The target is a SLAP domain-containing protein from Virgibacillus soli.

Target sequence: MQKLQFEQAWDRTLSDKDRKMITALFKETSTSYNEEIHFTPVWQAKNYKGELLITVIMHNYQSEPLRIIEQPFIITYQKEKIAENIFSLPFKIDAKTSMPWTFIFPTGSFVGFEDLVEDGLASNRELRLLMKEPNRL

Its binding site combines a helical region, running from A9 to D18, with strands bearing W43, A45, K46, N47, L53, W101, T102 and I104, and loop residues including Y48 and D119. The binder is an 85-residue minibinder.

Starting sequence: NFKEEVSEEDLKVAYKLASFLKDKLGIEFDIEIYFKKSEDGKVFNIEFYPARGLIFVFKSFEDAIEKLKELISDRGYDVEEVIAQ

A model of the two together, with the target as the first chain:
Amino acid sequence: MQKLQFEQAWDRTLSDKDRKMITALFKETSTSYNEEIHFTPVWQAKNYKGELLITVIMHNYQSEPLRIIEQPFIITYQKEKIAENIFSLPFKIDAKTSMPWTFIFPTGSFVGFEDLVEDGLASNRELRLLMKEPNRL
Amino acid sequence: NFKEEVSEEDLKVAYKLASFLKDKLGIEFDIEIYFKKSEDGKVFNIEFYPARGLIFVFKSFEDAIEKLKELISDRGYDVEEVIAQ
Repeated sequence: MQKLQFEQAWDRTLSDKDRKMITALFKETSTSYNEEIHFTPVWQAKNYKGELLITVIMHNYQSEPLRIIEQPFIITYQKEKIAENIFSLPFKIDAKTSMPWTFIFPTGSFVGFEDLVEDGLASNRELRLLMKEPNRL
Repeated sequence: NFKEEVSEEDLKVAYKLASFLKDKLGIEFDIEIYFKKSEDGKVFNIEFYPARGLIFVFKSFEDAIEKLKELISDRGYDVEEVIAQ
């Protein structure tokens, strides 16, 4: 059974409103995925440096833990790639466990469309975070 | 870790709310306020680092303060009393 887990500092810090929203998103997404690994968008913002911050729920539907080490990720907007960056996380995601986290895409990672996203033409659901797999595109 | 272009009164309110969360409730924040000029005028960010891997960016001071108030109110405290201290 898939479970939602908050990292300890997240668990201590989240407001009730944000916790309820993330929990609702988790319940909405946990029932019908054919993927072993999925990312559900929660929030997005561009900061003053021009970096794109995307907060997602990371879903590990596998029977084994997931470690993210030197893993290429992409962001798409309406199925078009707008950014790419490599991330390593300092922890594993347990088997059958979902966990929220924020990924920061620096300004050098963009290939277009970030202005459209920043101006609100996209909802939080139009940006997608994906792990880039060498043999799947 | 505040930057220019927020009034000193507004900064005092933000500091009181953040200090209350830290000192009374054990919730640490880093709050950074940045202003960036653009062709369309002034754009500022308030970056809010309440926990590792949890980052909020606000485009208005009011939105950032509202988040701090939300966290205090969730824990059963009267925000107006906190500000008045």

All structures and outcomes here are computed, with no laboratory measurement behind them. Each candidate is compared with the working design, the best found up to that point. Changes always refer to the binder.

## Y34F and N45I

For the Y34F/N45I candidate, predicted affinity declines. F34, in the first strand, keeps tyrosine's contact with target Y48, but I45, in the second, cannot make asparagine's hydrogen bond to that residue's backbone. Binder E47 also loses its bond to target N47. Neither change can be blamed individually.

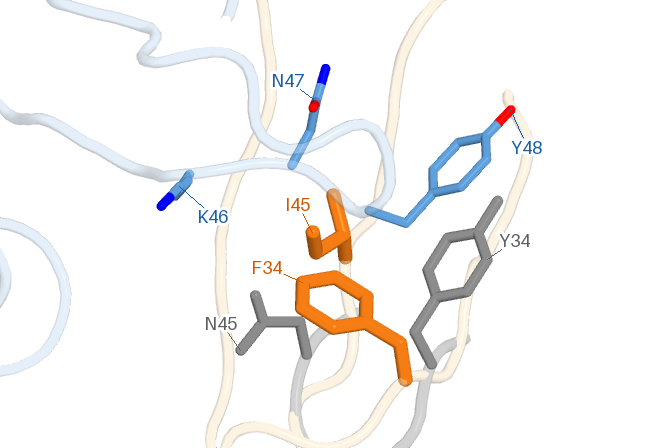
N45I and Y34F near target N47 and Y48, with the old binder laid onto the new pose; old side chains are gray, new ones orange and target residues blue. Only one of the repeated predictions is pictured each time, with dashes for its possible hydrogen bonds; the discussion ignores those that don't recur across predictions.

## E70G and R75W

Against the target, E70G with R75W is predicted to perform far worse than the working design. In the binder's second helix, E70 hydrogen-bonds to target S15, and R75 to the backbone of target R12. Both side chains are replaced, and the candidate cannot be placed reliably on the target.

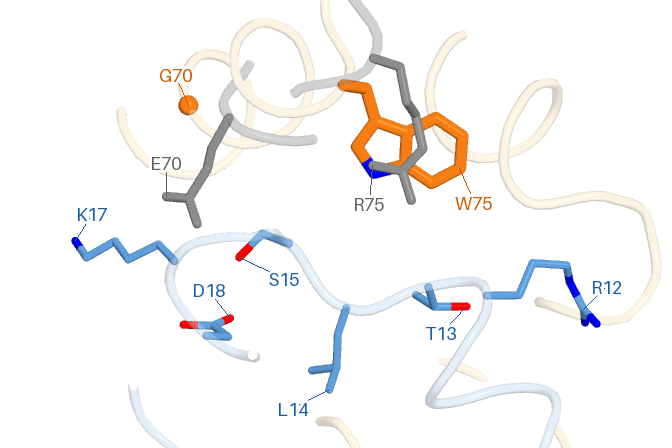
E70G and R75W near target R12, S15 and K17, laid onto the earlier pose.

## E47D

E47D brings a loss in computed affinity. The second-strand glutamate hydrogen-bonds to target N47 and lies against target Y48, whereas aspartate only grazes them. With the charge unchanged, shorter reach is the likely cause.

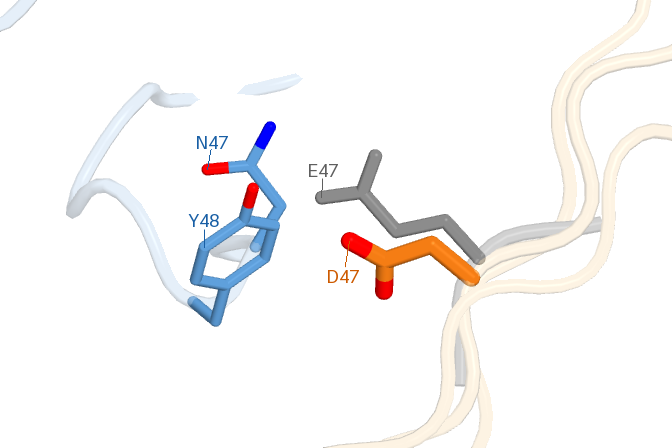
E47D beside target N47 and Y48.

## E70K

With E70K, the binder is expected to bind much less tightly, and no dependable binding arrangement emerges. Although E70 lies near the acidic target D18, it also touches target K17 and bonds to target S15. Reversing the charge probably sacrifices that bond and introduces repulsion from the lysine.

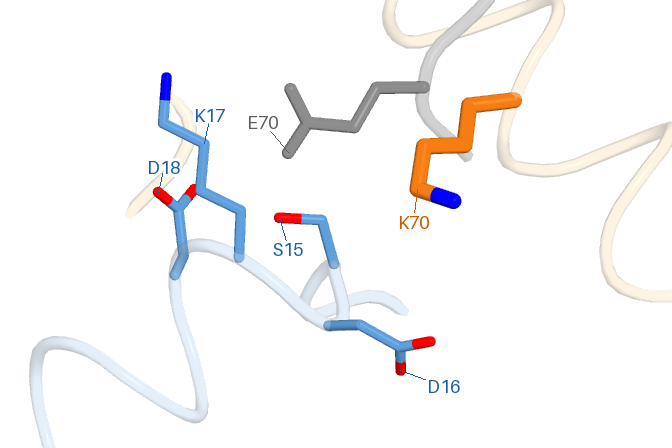
E70K near target S15, K17 and D18.

## D74L

For D74L, predicted affinity falls sharply, and the binder's placement becomes uncertain. D74, in the second helix, sits near the like-charged target D16 but hydrogen-bonds to its backbone. Leucine cannot make this bond, which apparently outweighs any repulsion.

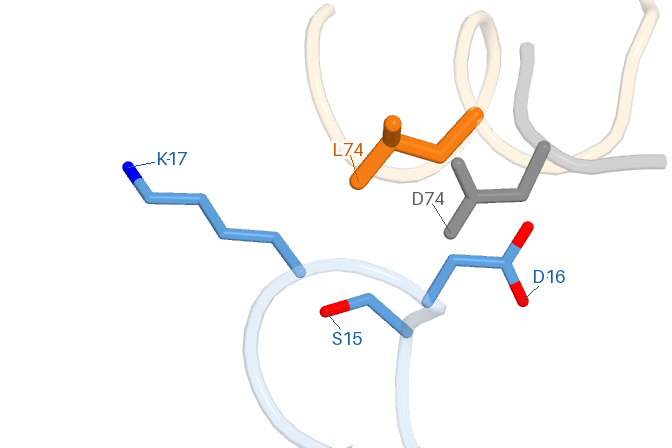
D74L near target S15 and D16, laid onto the earlier pose.

## E47T and D74E

The E47T/D74E candidate is predicted to perform worse than the working design. E74 preserves the aspartate's contacts, while T47 loses target N47 and scarcely reaches target Y48. Binder K59 also loses its bond to the backbone of target K46. Shortening position 47 is a plausible cause, though it is not isolated here.

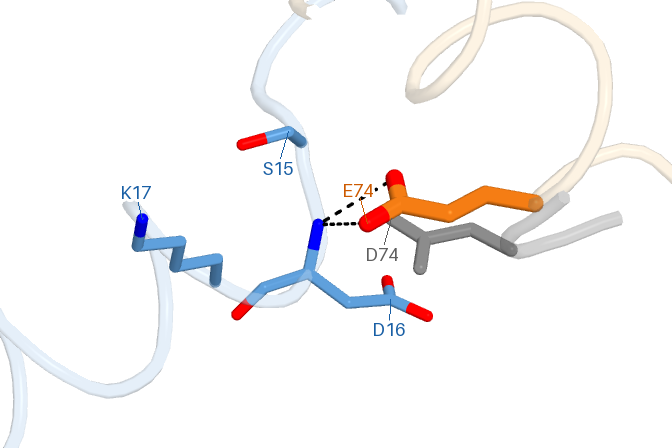
D74E beside target S15, D16 and K17.

## R52P

R52P yields a gain in computed affinity and becomes the working design. Like arginine, proline in this loop touches target W101 and keeps a backbone hydrogen bond to target W10. Contact with target P90 disappears, as does the bond from binder E47 to target N47. The contacts do not explain the gain, but proline may stiffen the loop in a suitable shape.

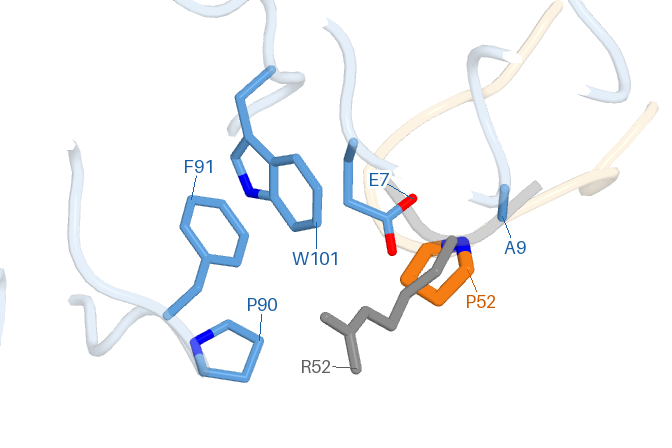
R52P near target A9, P90 and W101.

## N45I

With N45I alone, the binder is expected to bind about as tightly, and the change is not retained. In the current design, N45 touches target Y48 without hydrogen-bonding to it, a role isoleucine can apparently fill equally well.

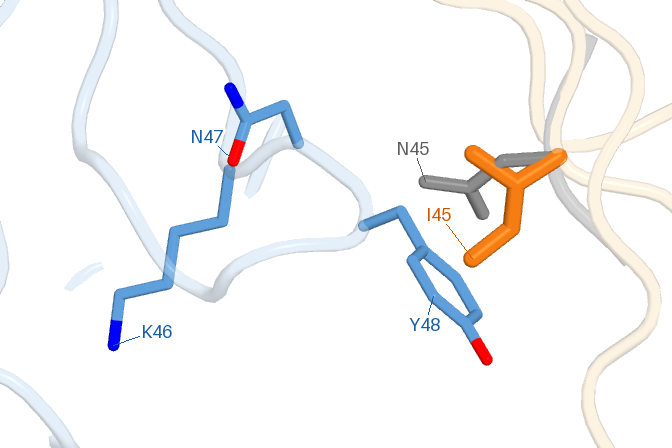
N45I beside target K46, N47 and Y48.

## E47D in the R52P background

For E47D in this background, predicted affinity declines. Glutamate now touches target N47 and bonds to the backbone of target Y48, and aspartate makes little contact with either. Reach again seems to matter.

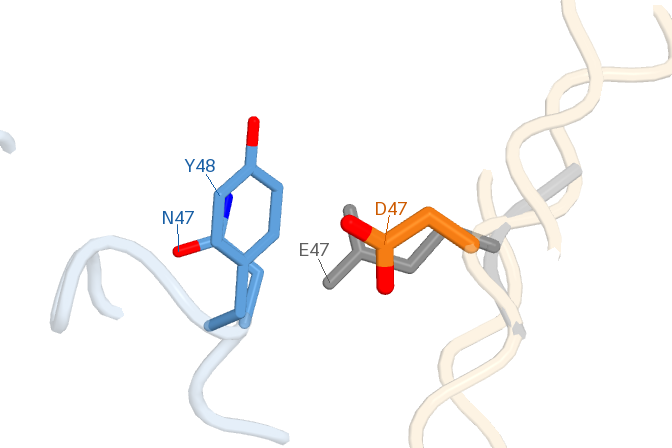
E47D near target N47 and Y48.

## P50L

P50L is predicted to outperform the working design and is carried forward. Both residues touch target T13 from the second strand, and binder F56 gains contact with target D18. Leucine may cover the threonine's methyl group better, or suit the strand better than proline does.

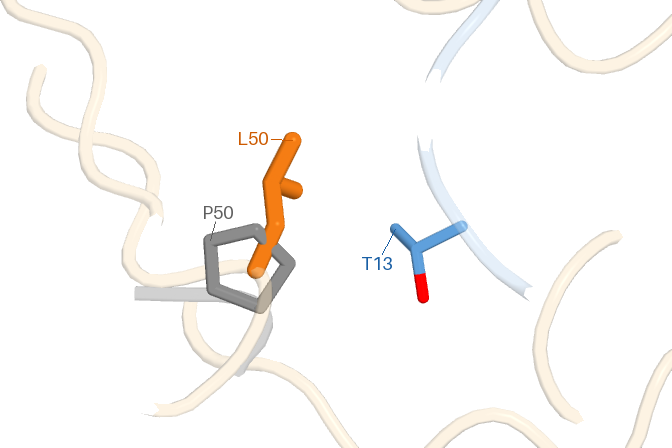
P50L beside target T13.

## I55Y

I55Y leaves computed affinity essentially unchanged and is not retained. Isoleucine, in the third strand, rests against target L53 and I104. Tyrosine keeps both contacts and adds target T102, suggesting that this hydrophobic patch accepts a ring without rewarding it.

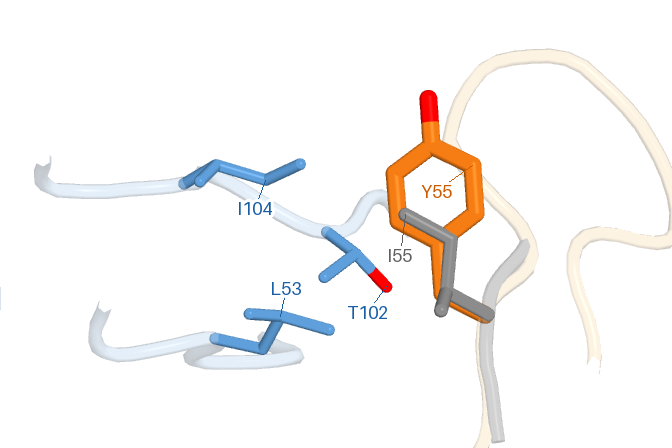
I55Y among target L53, T102 and I104.

## E32Q and L54I

With E32Q and L54I, the binder is expected to bind far less tightly. Position 32, in the first strand, only brushes target Y48 in either form. L54, in the third, touches target W10, T13 and L14, but isoleucine retains only the tryptophan, and binder P52 loses its bond to it. Branching closer to the backbone probably spoils the fit, although L54I is not tested alone.

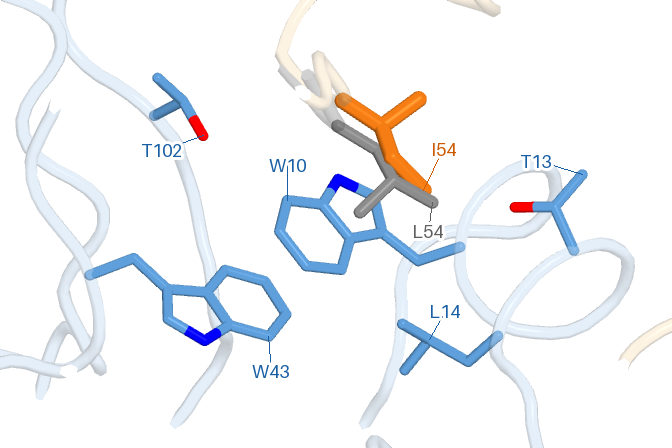
L54I near target W10, T13 and L14.

## A14L and Y34F

For A14L with Y34F, predicted affinity improves, and both changes enter the working design. Position 14, in the first helix, has no persistent target contact before or after, and F34 touches target Y48 as tyrosine did. The contacts offer no explanation. Better packing within the binder is possible, but neither change can take the credit alone.

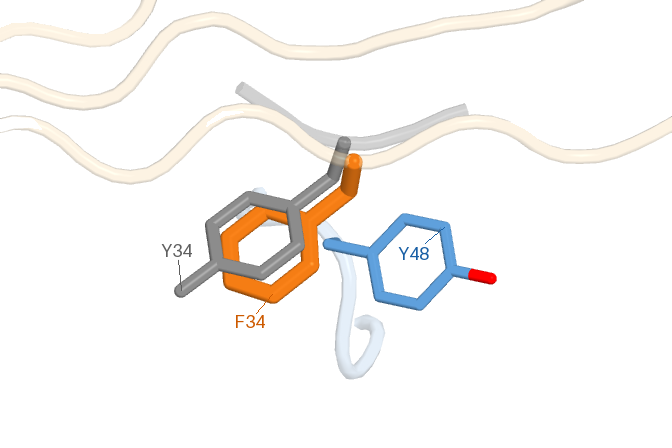
Y34F beside target Y48.

## L71A

L71A is predicted to perform far worse than the working design. Leucine reaches from the second helix to target S15, whereas alanine makes no lasting contact. The lost bulk probably leaves a gap, and may also weaken support for the neighbouring polar contacts.

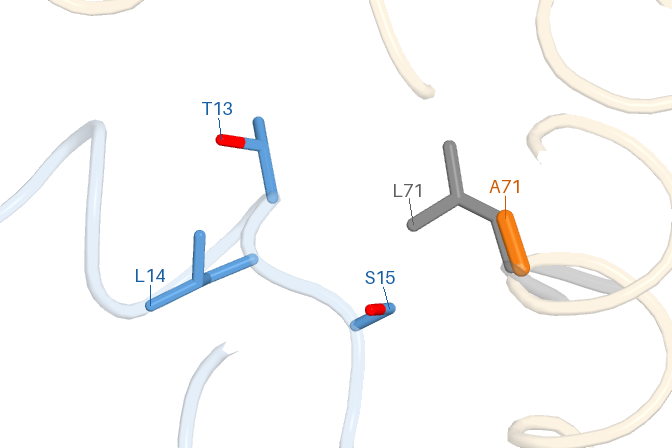
L71A near target T13, L14 and S15.

## L50K

L50K causes a large loss in computed affinity. Lysine still touches target T13 but brings a positive charge close to target R12. Binder P52 and E47 lose their hydrogen bonds to target W10 and Y48, respectively, suggesting that repulsion unsettles the wider interface.

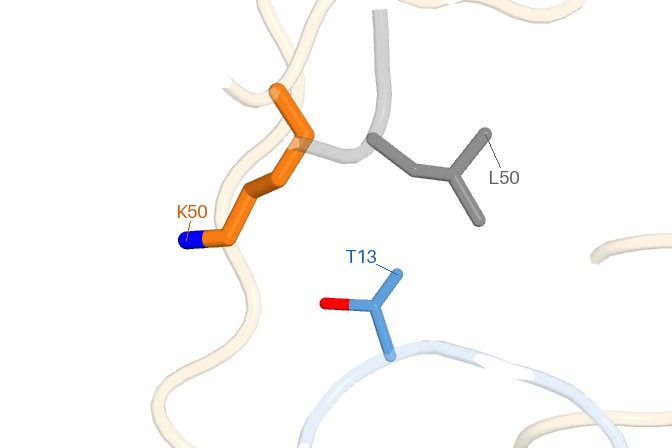
L50K beside target T13.

## E47D and G53P

With E47D and G53P, the binder is expected to bind much more weakly. D47 here keeps the bond to the backbone of target Y48. In the loop, G53 hydrogen-bonds through its backbone to target T102; proline loses these bonds and instead touches target E7, W10 and W101. Binder P52 also loses its bond to target W10. Proline's lack of an amide hydrogen is a likely cause, though E47D may contribute.

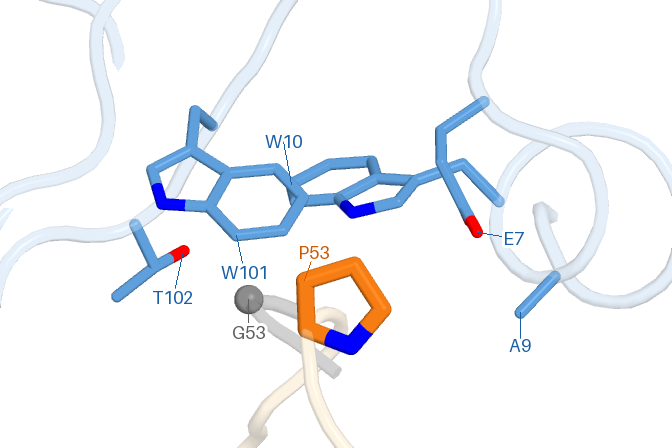
G53P near target W10, W101 and T102.

## V57Y

For V57Y, predicted affinity declines. Tyrosine keeps the third-strand valine's contacts with target A45 and N47 and adds target K46. However, binder L50 loses target T13, and binder E47 shifts its hydrogen bond from target Y48 to N47. The larger ring may nudge the binder out of position.

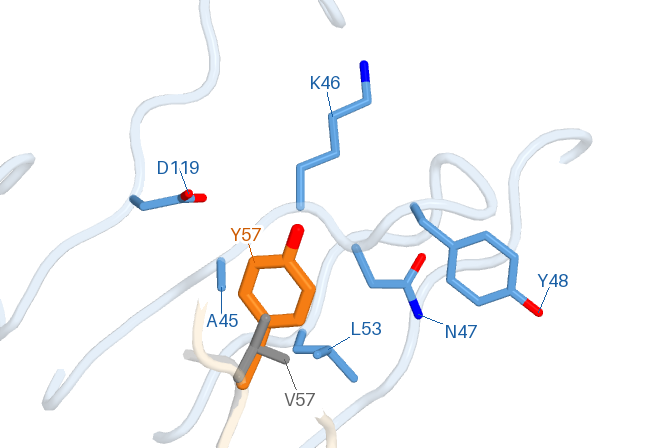
V57Y near target A45, K46 and N47.

## D74H

D74H is predicted to perform worse than the working design. Histidine touches target S15 and still hydrogen-bonds to target D16, but the bond to its backbone is gone, and binder V57 loses target N47. As with leucine, removing the like charge does not seem to compensate.

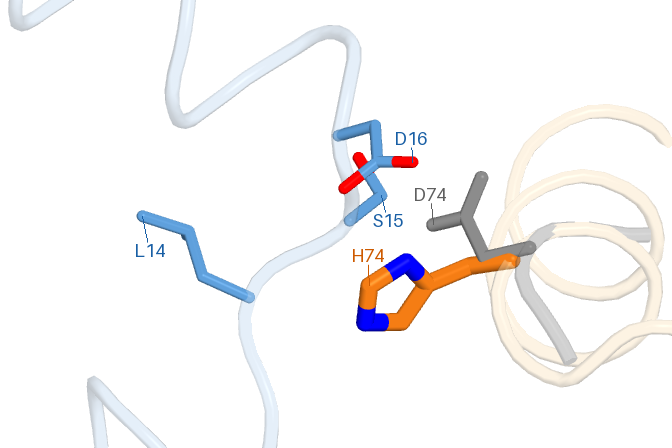
D74H beside target S15 and D16.

## The resulting design

The best design carries A14L, Y34F, P50L and R52P. It is predicted to bind far better than the starting design, with a confidently modelled interface.

Final sequence: NFKEEVSEEDLKVLYKLASFLKDKLGIEFDIEIFFKKSEDGKVFNIEFYLAPGLIFVFKSFEDAIEKLKELISDRGYDVEEVIAQ

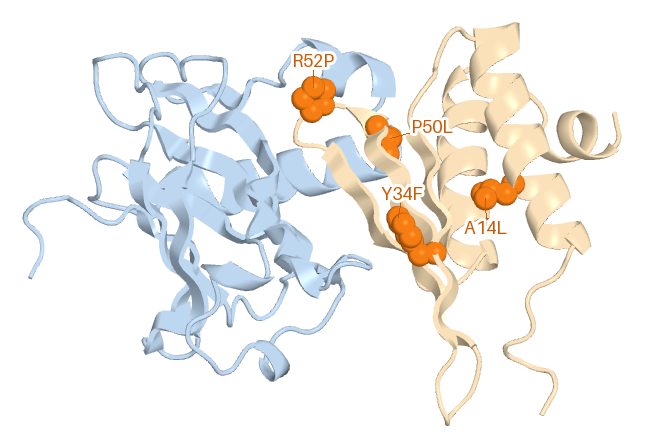
The final complex, with the target pale blue, the binder pale orange and the changed side chains as orange spheres.

At the centre of the interface, the predictions favor leucine at binder position 50 against target T13 and proline at 52 beside target W101. Paired changes also argue for keeping G53, whose backbone bonds to target T102, and L54, which meets target W10 and L14. Along the strands, they favor the reach of glutamate at 47 and a compact valine at 57. Position 45 tolerates isoleucine alongside R52P, and 55 tolerates tyrosine; the benefit of L14 and F34 is seen only as a pair.

In the binder's second helix, the predictions favor acidic side chains at 70 and 74, bonded to target S15 and the backbone of target D16, with leucine's bulk at 71. R75, bonded to the backbone of target R12, is never tested alone. The changes to avoid are a positive charge at 50 or 70, shorter side chains at 47 or 71, a large ring at 57, and the sacrifice of a hydrogen bond merely to separate like charges.